Shaping a minibinder against a Meiothermus NUDIX hydrolase

The surface covered by the binder lay mainly near the C-terminal end of the target, a NUDIX hydrolase from Meiothermus. It comprised an exposed strand and the loops on either side, offering backbone hydrogen bonds, nonpolar patches and charged side chains. All structures and binding effects described here were computed, not measured.

Target sequence: MGYFEALRACWGPGPLLMVGAGVLLLDQENRVLLQQRTDSQDWATPGGACELGESLEQTARRELWEETGLEVGELRLFTLLSGPEYYYRYPNGHEVYYVSALFLGRYQGEPLRPQRSETQALAFFSLDTLPPLQGPVNRQALALLYQAWRRGAL

Starting binder, 89 residues: SEKTIKELKEVKKHPGIGTLVFPIKEKLSKEEAEALYKEVKEIFTKMVGVISVELREGKDKDGEPEFDFIIENDTNLTEEEKEKVRQGN

Predicted complex (target, then binder):
Amino acid sequence: MGYFEALRACWGPGPLLMVGAGVLLLDQENRVLLQQRTDSQDWATPGGACELGESLEQTARRELWEETGLEVGELRLFTLLSGPEYYYRYPNGHEVYYVSALFLGRYQGEPLRPQRSETQALAFFSLDTLPPLQGPVNRQALALLYQAWRRGAL
Amino acid sequence: SEKTIKELKEVKKHPGIGTLVFPIKEKLSKEEAEALYKEVKEIFTKMVGVISVELREGKDKDGEPEFDFIIENDTNLTEEEKEKVRQGN
């Protein structure tokens, strides 16, 4: 049982801070890797909750590996998202406020090996033609990434 | 199976560009996977923007076969073609 699950069990369904990290993984053409989770219509960057003893970069690397089978070289902190706009209520009624670090990384063409039980699909998307995104963290992270791309900052 | 094809059709509405990886969740024998692959290939290589469909075989933790579809999608679609893809064509 992970740290956040244990905390939820003690706290109940009400609002908790959920600290997590994810990877904005770009190929050579600045297309971003997204994951559609099982039983979801929306897409998300690979990522998840921080575990005790991890840095946020370690969380990002672990979640990327677990969900896609990828290990990447350099990761660079791109943005840290927090605040009231990152509230989310899950279908089961549980509530969170996300605190999420998004790291930039580069994809080198390695085989993608999705986490079979939790992944419906993995695919790359052009930043100007994104699919429906899951939740306010993904929407803001990808909006910021799009703006950086338009400025030539990638 | 029919469920897998239905799920893949839904994913295809937002296939992305380049490589799409779709893990097959059904436990299939190699013969069953190859039969499903022929059906999927026949259907999906005729859709707008699909270059190719490949079946990738691996092993689960018990040594049993497991399979993914690897779909290569065209990186240069017109806006009209993109709209057709969004409609499931």
């Amino acid at each position: 049982m992970g740290y956040f699950e244990a905390l939820r069990a003690c706290w109940g369904p009400g609002p908790l801070l959920m600290v997590g990290a994810g990877v904005l993984l770009l190929d050579q053409e600045n297309r971003v890797l997204l994951q559609q989770r099982t039983d979801s219509q929306d897409w998300a960057t690979p990522g998840g909750a921080c575990e005790l003893g991890e840095s946020l970069e370690q969380t990002a690397r672990r979640e990327l590996w677990e969900e896609t089978g990828l290990e990447v070289g350099e990761l660079r902190l791109f943005t840290l998202l927090s605040g009231p706009e990152y509230y989310y209520r899950y279908p089961n009624g549980h509530e969170v406020y996300y605190v999420s670090a998004l790291f930039l990384g580069r994809y080198q063409g390695e085989p993608l090996r999705p986490q079979r039980s939790e992944t419906q699909a993995l695919a790359f998307f052009s930043l100007d033609t994104l699919p429906p995104l899951q939740g306010p963290v993904n929407r803001q992270a990808l909006a910021l990434l799009y703006q950086a791309w338009r400025r030539g900052a990638l | 199976s029919e469920k897998t094809i239905k799920e893949l059709k839904e994913v295809k509405k937002h296939p992305g560009i380049g490589t799409l990886v779709f893990p097959i969740k059904e436990k299939l024998s190699k013969e069953e996977a190859e039969a499903l692959y022929k059906e999927v290939k026949e259907i999906f290589t005729k859709m707008v923007g699909v270059i190719s469909v490949e079946l990738r075989e691996g092993k689960d933790k018990d040594g049993e076969p497991e399979f993914d579809f690897i779909i290569e999608n065209d990186t240069n679609l017109t806006e009209e073609e993109k709209e057709k893809v969004r409609q499931g064509n």

In the starting model, binder V21 and I17 made backbone hydrogen bonds with target L122 and F124. Binder E66 and D68 formed salt bridges with target R116, while the binder's first helix rested against target Q120 and A121. Each trial mutated the running best and was compared with it.

Trial 1 introduced H14N/E31K, and predicted binding was improved. In a binder loop, H14 had packed on target P131 and P132, whereas the smaller N14 lay against target W43 and P131. Binder T19 gained a backbone hydrogen bond with target F124, suggesting a closer fit along the strand. Position 31, in the binder's second helix, made no steady target contact as either residue. Both mutations were carried forward.

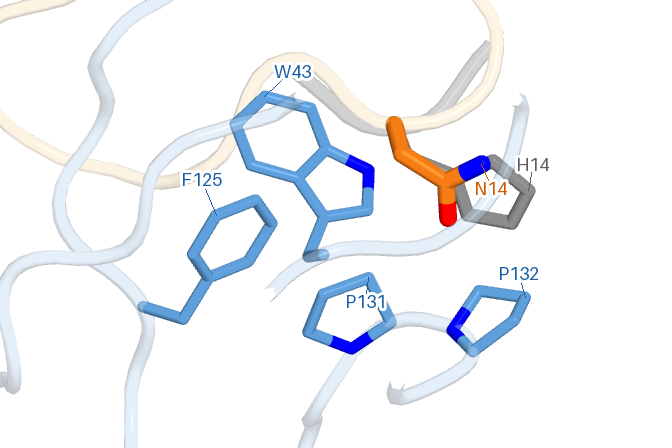
H14N is shown near target W43, F125, P131 and P132, with the old side chain gray, the new one orange and target residues blue. The close-ups each come from a single predicted structure, whose polar contacts are dashed; the text counts only contacts that most of the models share.

In trial 2, I24L/E66H was predicted to be severely damaging. The backbone of binder loop residue I24 had hydrogen-bonded to target R116, and E66, on the third strand, had packed and formed a salt bridge with that arginine. Neither replacement kept a steady target contact. Mostly uncharged histidine is a poor substitute for a carboxylate, although either mutation could have caused the decline. The pair was discarded.

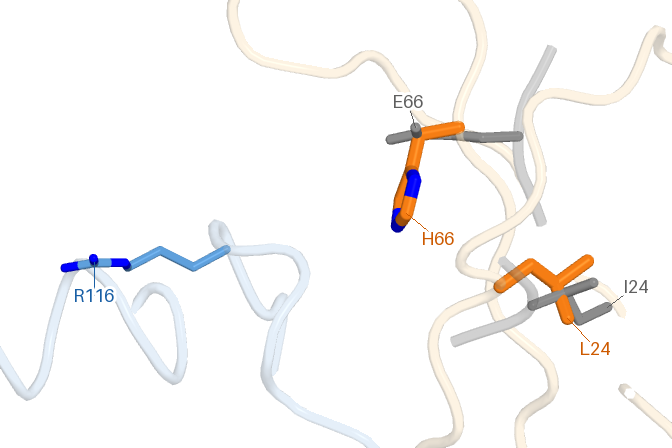
I24L and E66H are shown with target R116.

With F67E/R86Y in trial 3, predicted affinity fell sharply, and the running best stood. Binder E67 retained the backbone hydrogen bond to target R116, and Y86, in the third helix, packed on target T129 as arginine had. Elsewhere, the bond between binder T19 and target F124 disappeared. Replacing an aromatic strand residue with an acid may have unsettled the binder's fold, but the mutations were not tested separately.

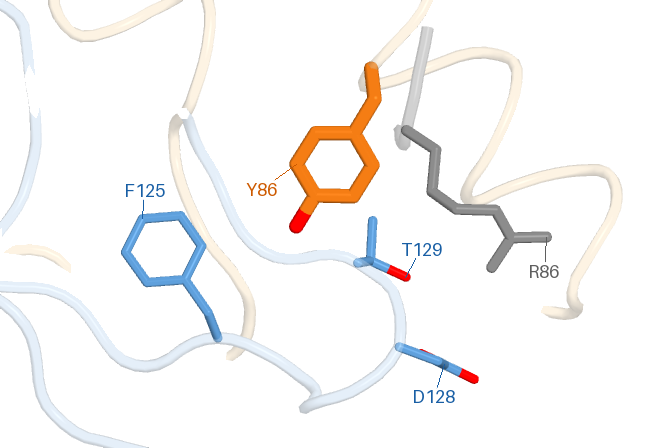
R86Y is shown with target F125, D128 and T129.

Trial 4 tested D68Q/R86P, which was predicted to be strongly deleterious and was rejected. Binder D68 had formed a salt bridge with target R116, and R86 had touched target T129. The variant could not be placed reliably on the target, so its contacts were unknown. Glutamine removes the charge, and proline tends to disrupt a helix; either might have contributed.

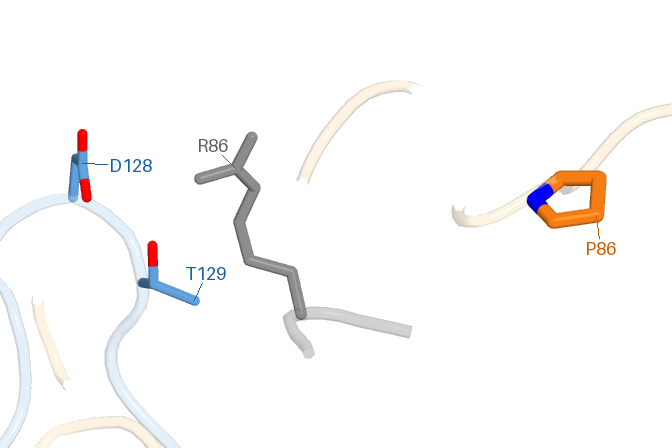
R86P is shown near target D128 and T129, with the variant laid onto the earlier design's pose.

Trial 5, the reversion N14H, reduced predicted binding. The binder's histidine returned to target P131 and P132, giving up asparagine's contact with target W43. Because K31 remained, this comparison isolated a preference at position 14, perhaps because the smaller amide fitted the loop more comfortably. N14 was retained.

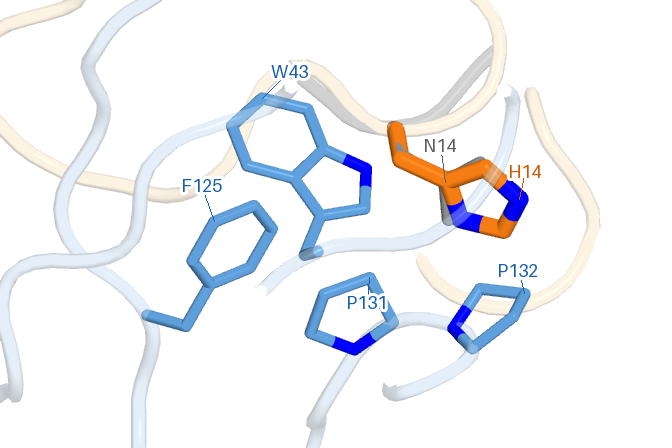
N14H is shown with target W43, F125, P131 and P132.

L20K, in trial 6, was predicted to be advantageous and entered the running best. On the binder's first strand, lysine packed on target A123 just as leucine had, presumably through its hydrocarbon stem. The differences lay nearby: binder V11 reached target W43, N14 moved to target F125, and P15 met target T129, while I17 lost its backbone bond with target F124. The benefit may have come from this rearrangement, since lysine gained no charged partner.

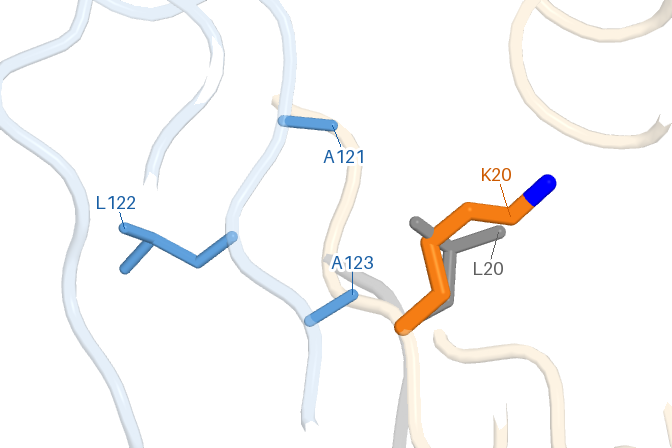
L20K is shown beside target A121, L122 and A123.

Predicted binding was greatly reduced by R56D/E66D in trial 7. R56, on the binder's second strand, had hydrogen-bonded to the backbone of target L112, but the short, acidic D56 made no steady contact. Binder D66 preserved both packing and the salt bridge with target R116. Binder E7 and V11 also lost their contacts with target Q120 and A121. Keeping an acid at position 66 was evidently insufficient, and neither mutation was kept.

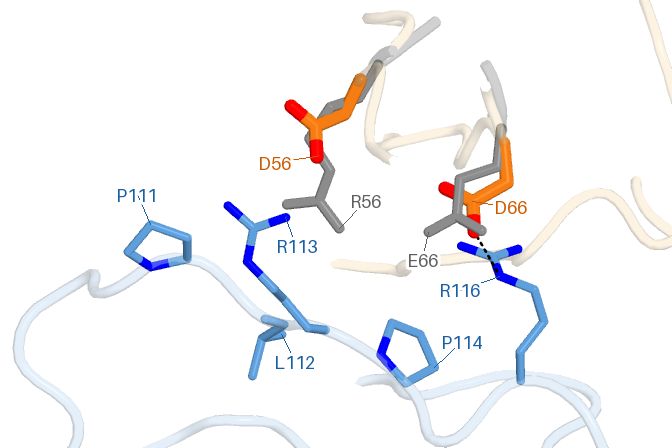
R56D and E66D are shown with target P111, L112, R113, P114 and R116.

Trial 8 combined F22H/K25T and was predicted to impair binding severely. Binder F22, on the first strand, had packed on target Q120. From the following loop, K25 had hydrogen-bonded to target T38 and to the backbone of target R116 and T119. Threonine probably could not span that distance, but with no dependable pose for the variant, this explanation remained tentative. The pair was dropped.

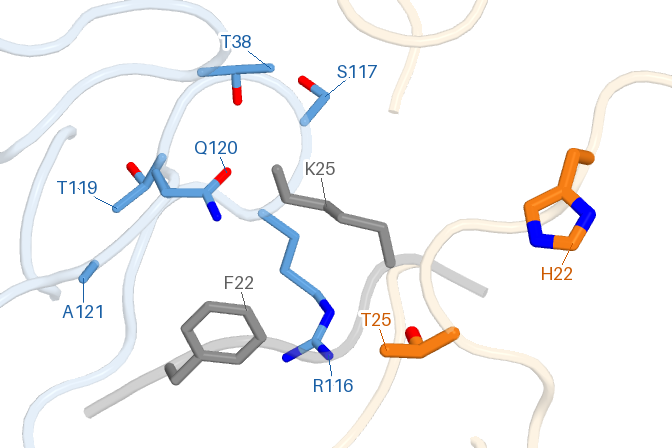
F22H and K25T are shown near target T38, R116, S117, T119, Q120 and A121, with the variant laid onto the earlier design's pose.

In trial 9, R56K/K82P lowered predicted affinity steeply and was set aside. Binder R56 had bonded to the backbone of target L112, and K82, in the third helix, had packed on and hydrogen-bonded to target T129. The modelled arrangement was too uncertain to assign new contacts. Lysine preserves arginine's charge but not its geometry, while proline cannot donate a hydrogen bond and may have distorted the helix.

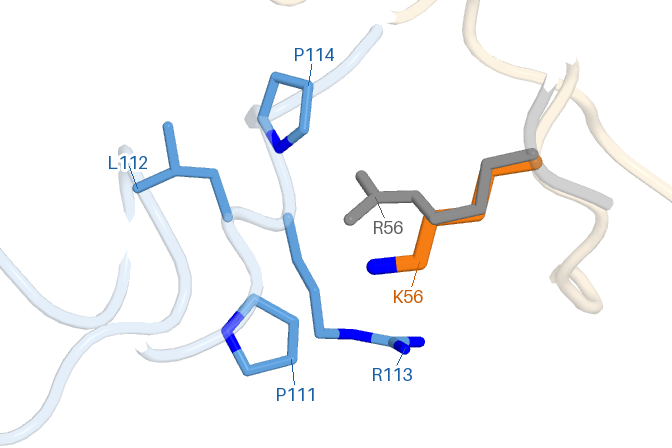
R56K is shown with target P111, L112, R113 and P114.

For trial 10, F22Y/E66L was predicted to be highly damaging. Binder Y22 only grazed target Q120, where phenylalanine had packed. Binder L66 still lay against target R116 but could not form a salt bridge, and the first helix lost contact with target Q120 and A121. Both the added hydroxyl and the missing charge were plausible causes. The running best remained.

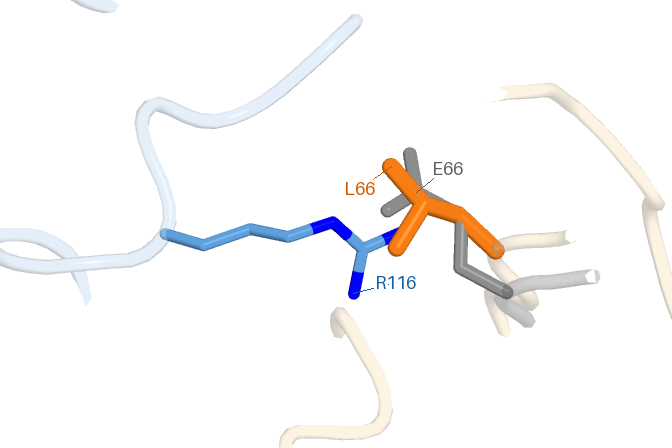
E66L is shown beside target R116.

Trial 11 made K20L/M47L; predicted affinity rose, and both mutations were adopted. The restored binder L20 only brushed target A121, L122 and A123, where lysine had packed on A123, and binder F22 lost its contact with target Q120. Binder loop position 47 had no steady target contact before or after. The variant differed from the trial 1 design only by M47L, which pointed to that mutation as the source of the gain. The contacts did not explain why.

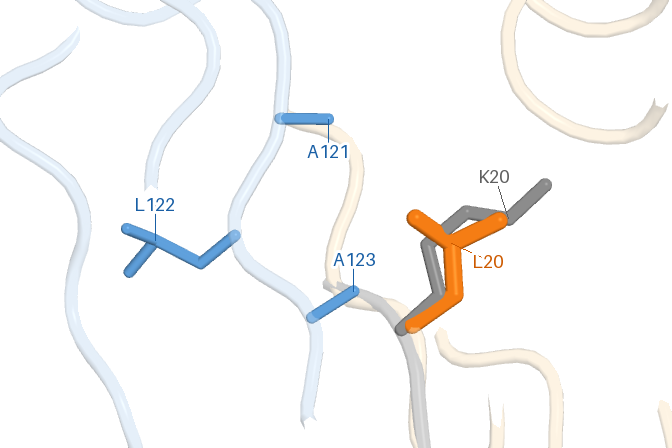
K20L is shown with target A121, L122 and A123.

E7D/D68K, in trial 12, left predicted binding essentially unchanged and was not adopted. Binder D7 packed on target Q120 as glutamate had. Binder K68 gave up the salt bridge with target R116 and bonded to the backbone of target L112, while binder R56 lost its bond there. This exchange may have offset the losses, suggesting that the D68 salt bridge was replaceable.

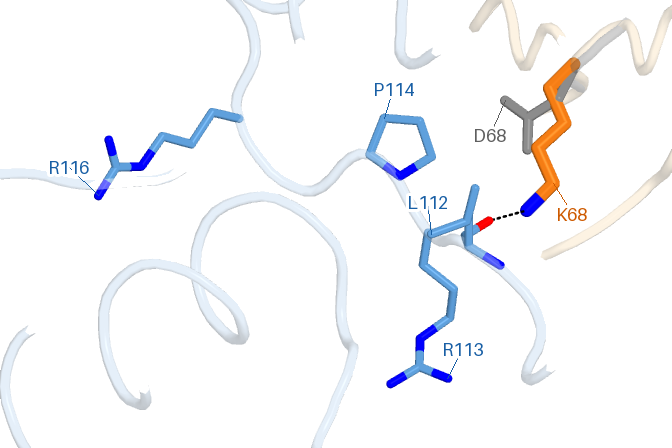
D68K is shown with target L112, R113, P114 and R116.

Trial 13 introduced K25R alone, and it was predicted to be strongly deleterious. The binder's arginine packed on target T38 and R116 and hydrogen-bonded to target Q120, but lost lysine's bonds to target T38 and the T119 backbone. Farther away, binder G16 lost its backbone bond with target S126. Since the charge was conserved, the site appeared to prefer lysine's length and compact tip. K25 stayed.

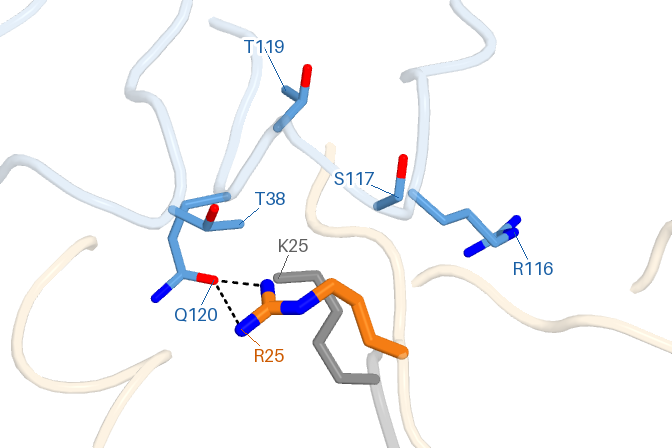
K25R is shown among target T38, R116, S117, T119 and Q120.

In trial 14, K12N/T19L was predicted to be neutral. Position 12, in the binder's first helix, made no steady target contact either way. On the first strand, binder L19 kept the backbone bond with target F124 and added packing against that residue. The extra nonpolar contact brought no evident net benefit, so the running best was kept.

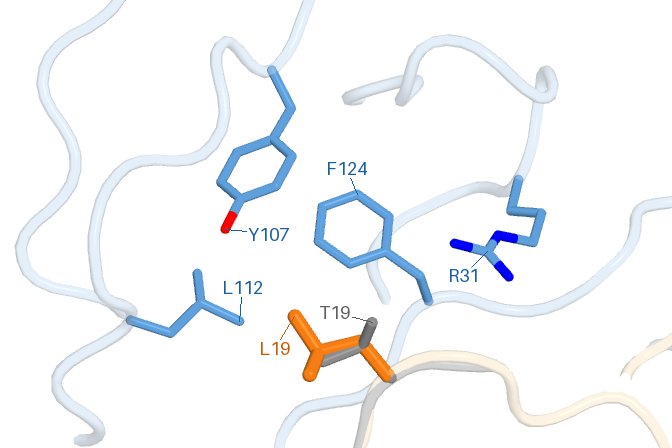
T19L is shown with target R31, Y107, L112 and F124.

L20M/F67D, in trial 15, greatly reduced predicted binding and was discarded. Binder M20 packed on target A123, which leucine had scarcely touched, and D67 preserved the backbone bond to target R116. However, binder N14, P15 and G16 lost their contacts with target F125, T129 and S126, respectively. As in trial 3, an acid at position 67 accompanied a large decline, hinting at a structural role for phenylalanine without isolating it.

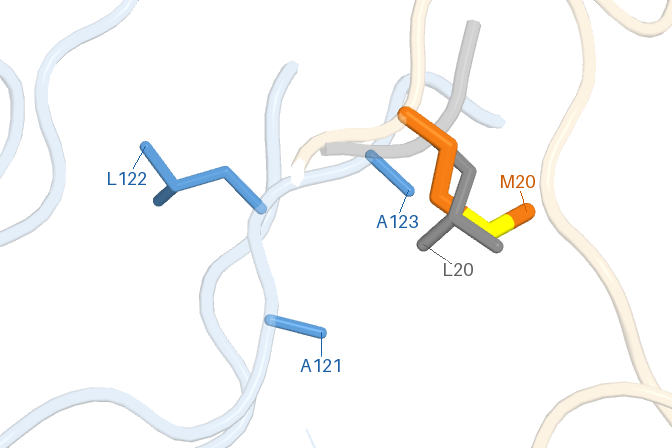
L20M is shown beside target A121, L122 and A123.

The best design overall came from trial 11. It differed from the start by H14N/E31K/M47L, with much improved predicted binding and a confidently modelled interface.

Final binder: SEKTIKELKEVKKNPGIGTLVFPIKEKLSKKEAEALYKEVKEIFTKLVGVISVELREGKDKDGEPEFDFIIENDTNLTEEEKEKVRQGN

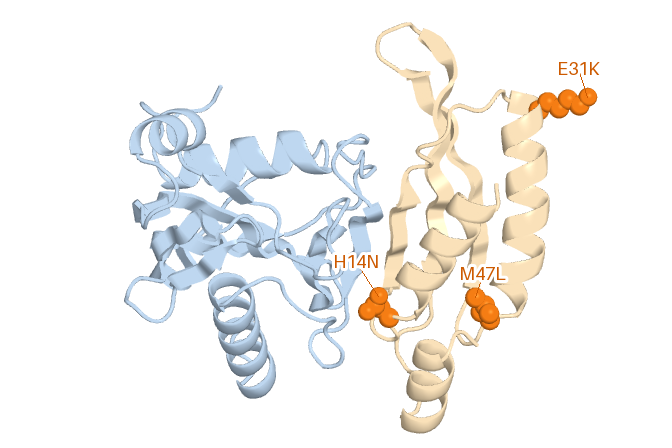
The whole final complex is shown with the target pale blue, the binder pale orange and the side chains that differ from the start as orange spheres.

For this target, the predictions favored backbone pairing of binder G16, G18, T19 and V21 with target S126, F124 and L122. Nonpolar binder residues supported that pairing: V11 on target W43 and A121, I17 on target A123 and F125, and V21 and P23 around target P114. Single mutations favored asparagine over histidine at binder position 14 and lysine over arginine at 25, while leucine appeared preferable to methionine at 47.

Evidence from paired mutations was less decisive, but favored keeping binder E66 against target R116, R56 within reach of the target L112 backbone, and phenylalanine at 22 and 67. Binder positions 7, 12, 19 and 68 tolerated change in the combinations tested. The predictions argued against acids at 67, prolines in the third helix, and assuming that a replacement of the same charge would serve equally well.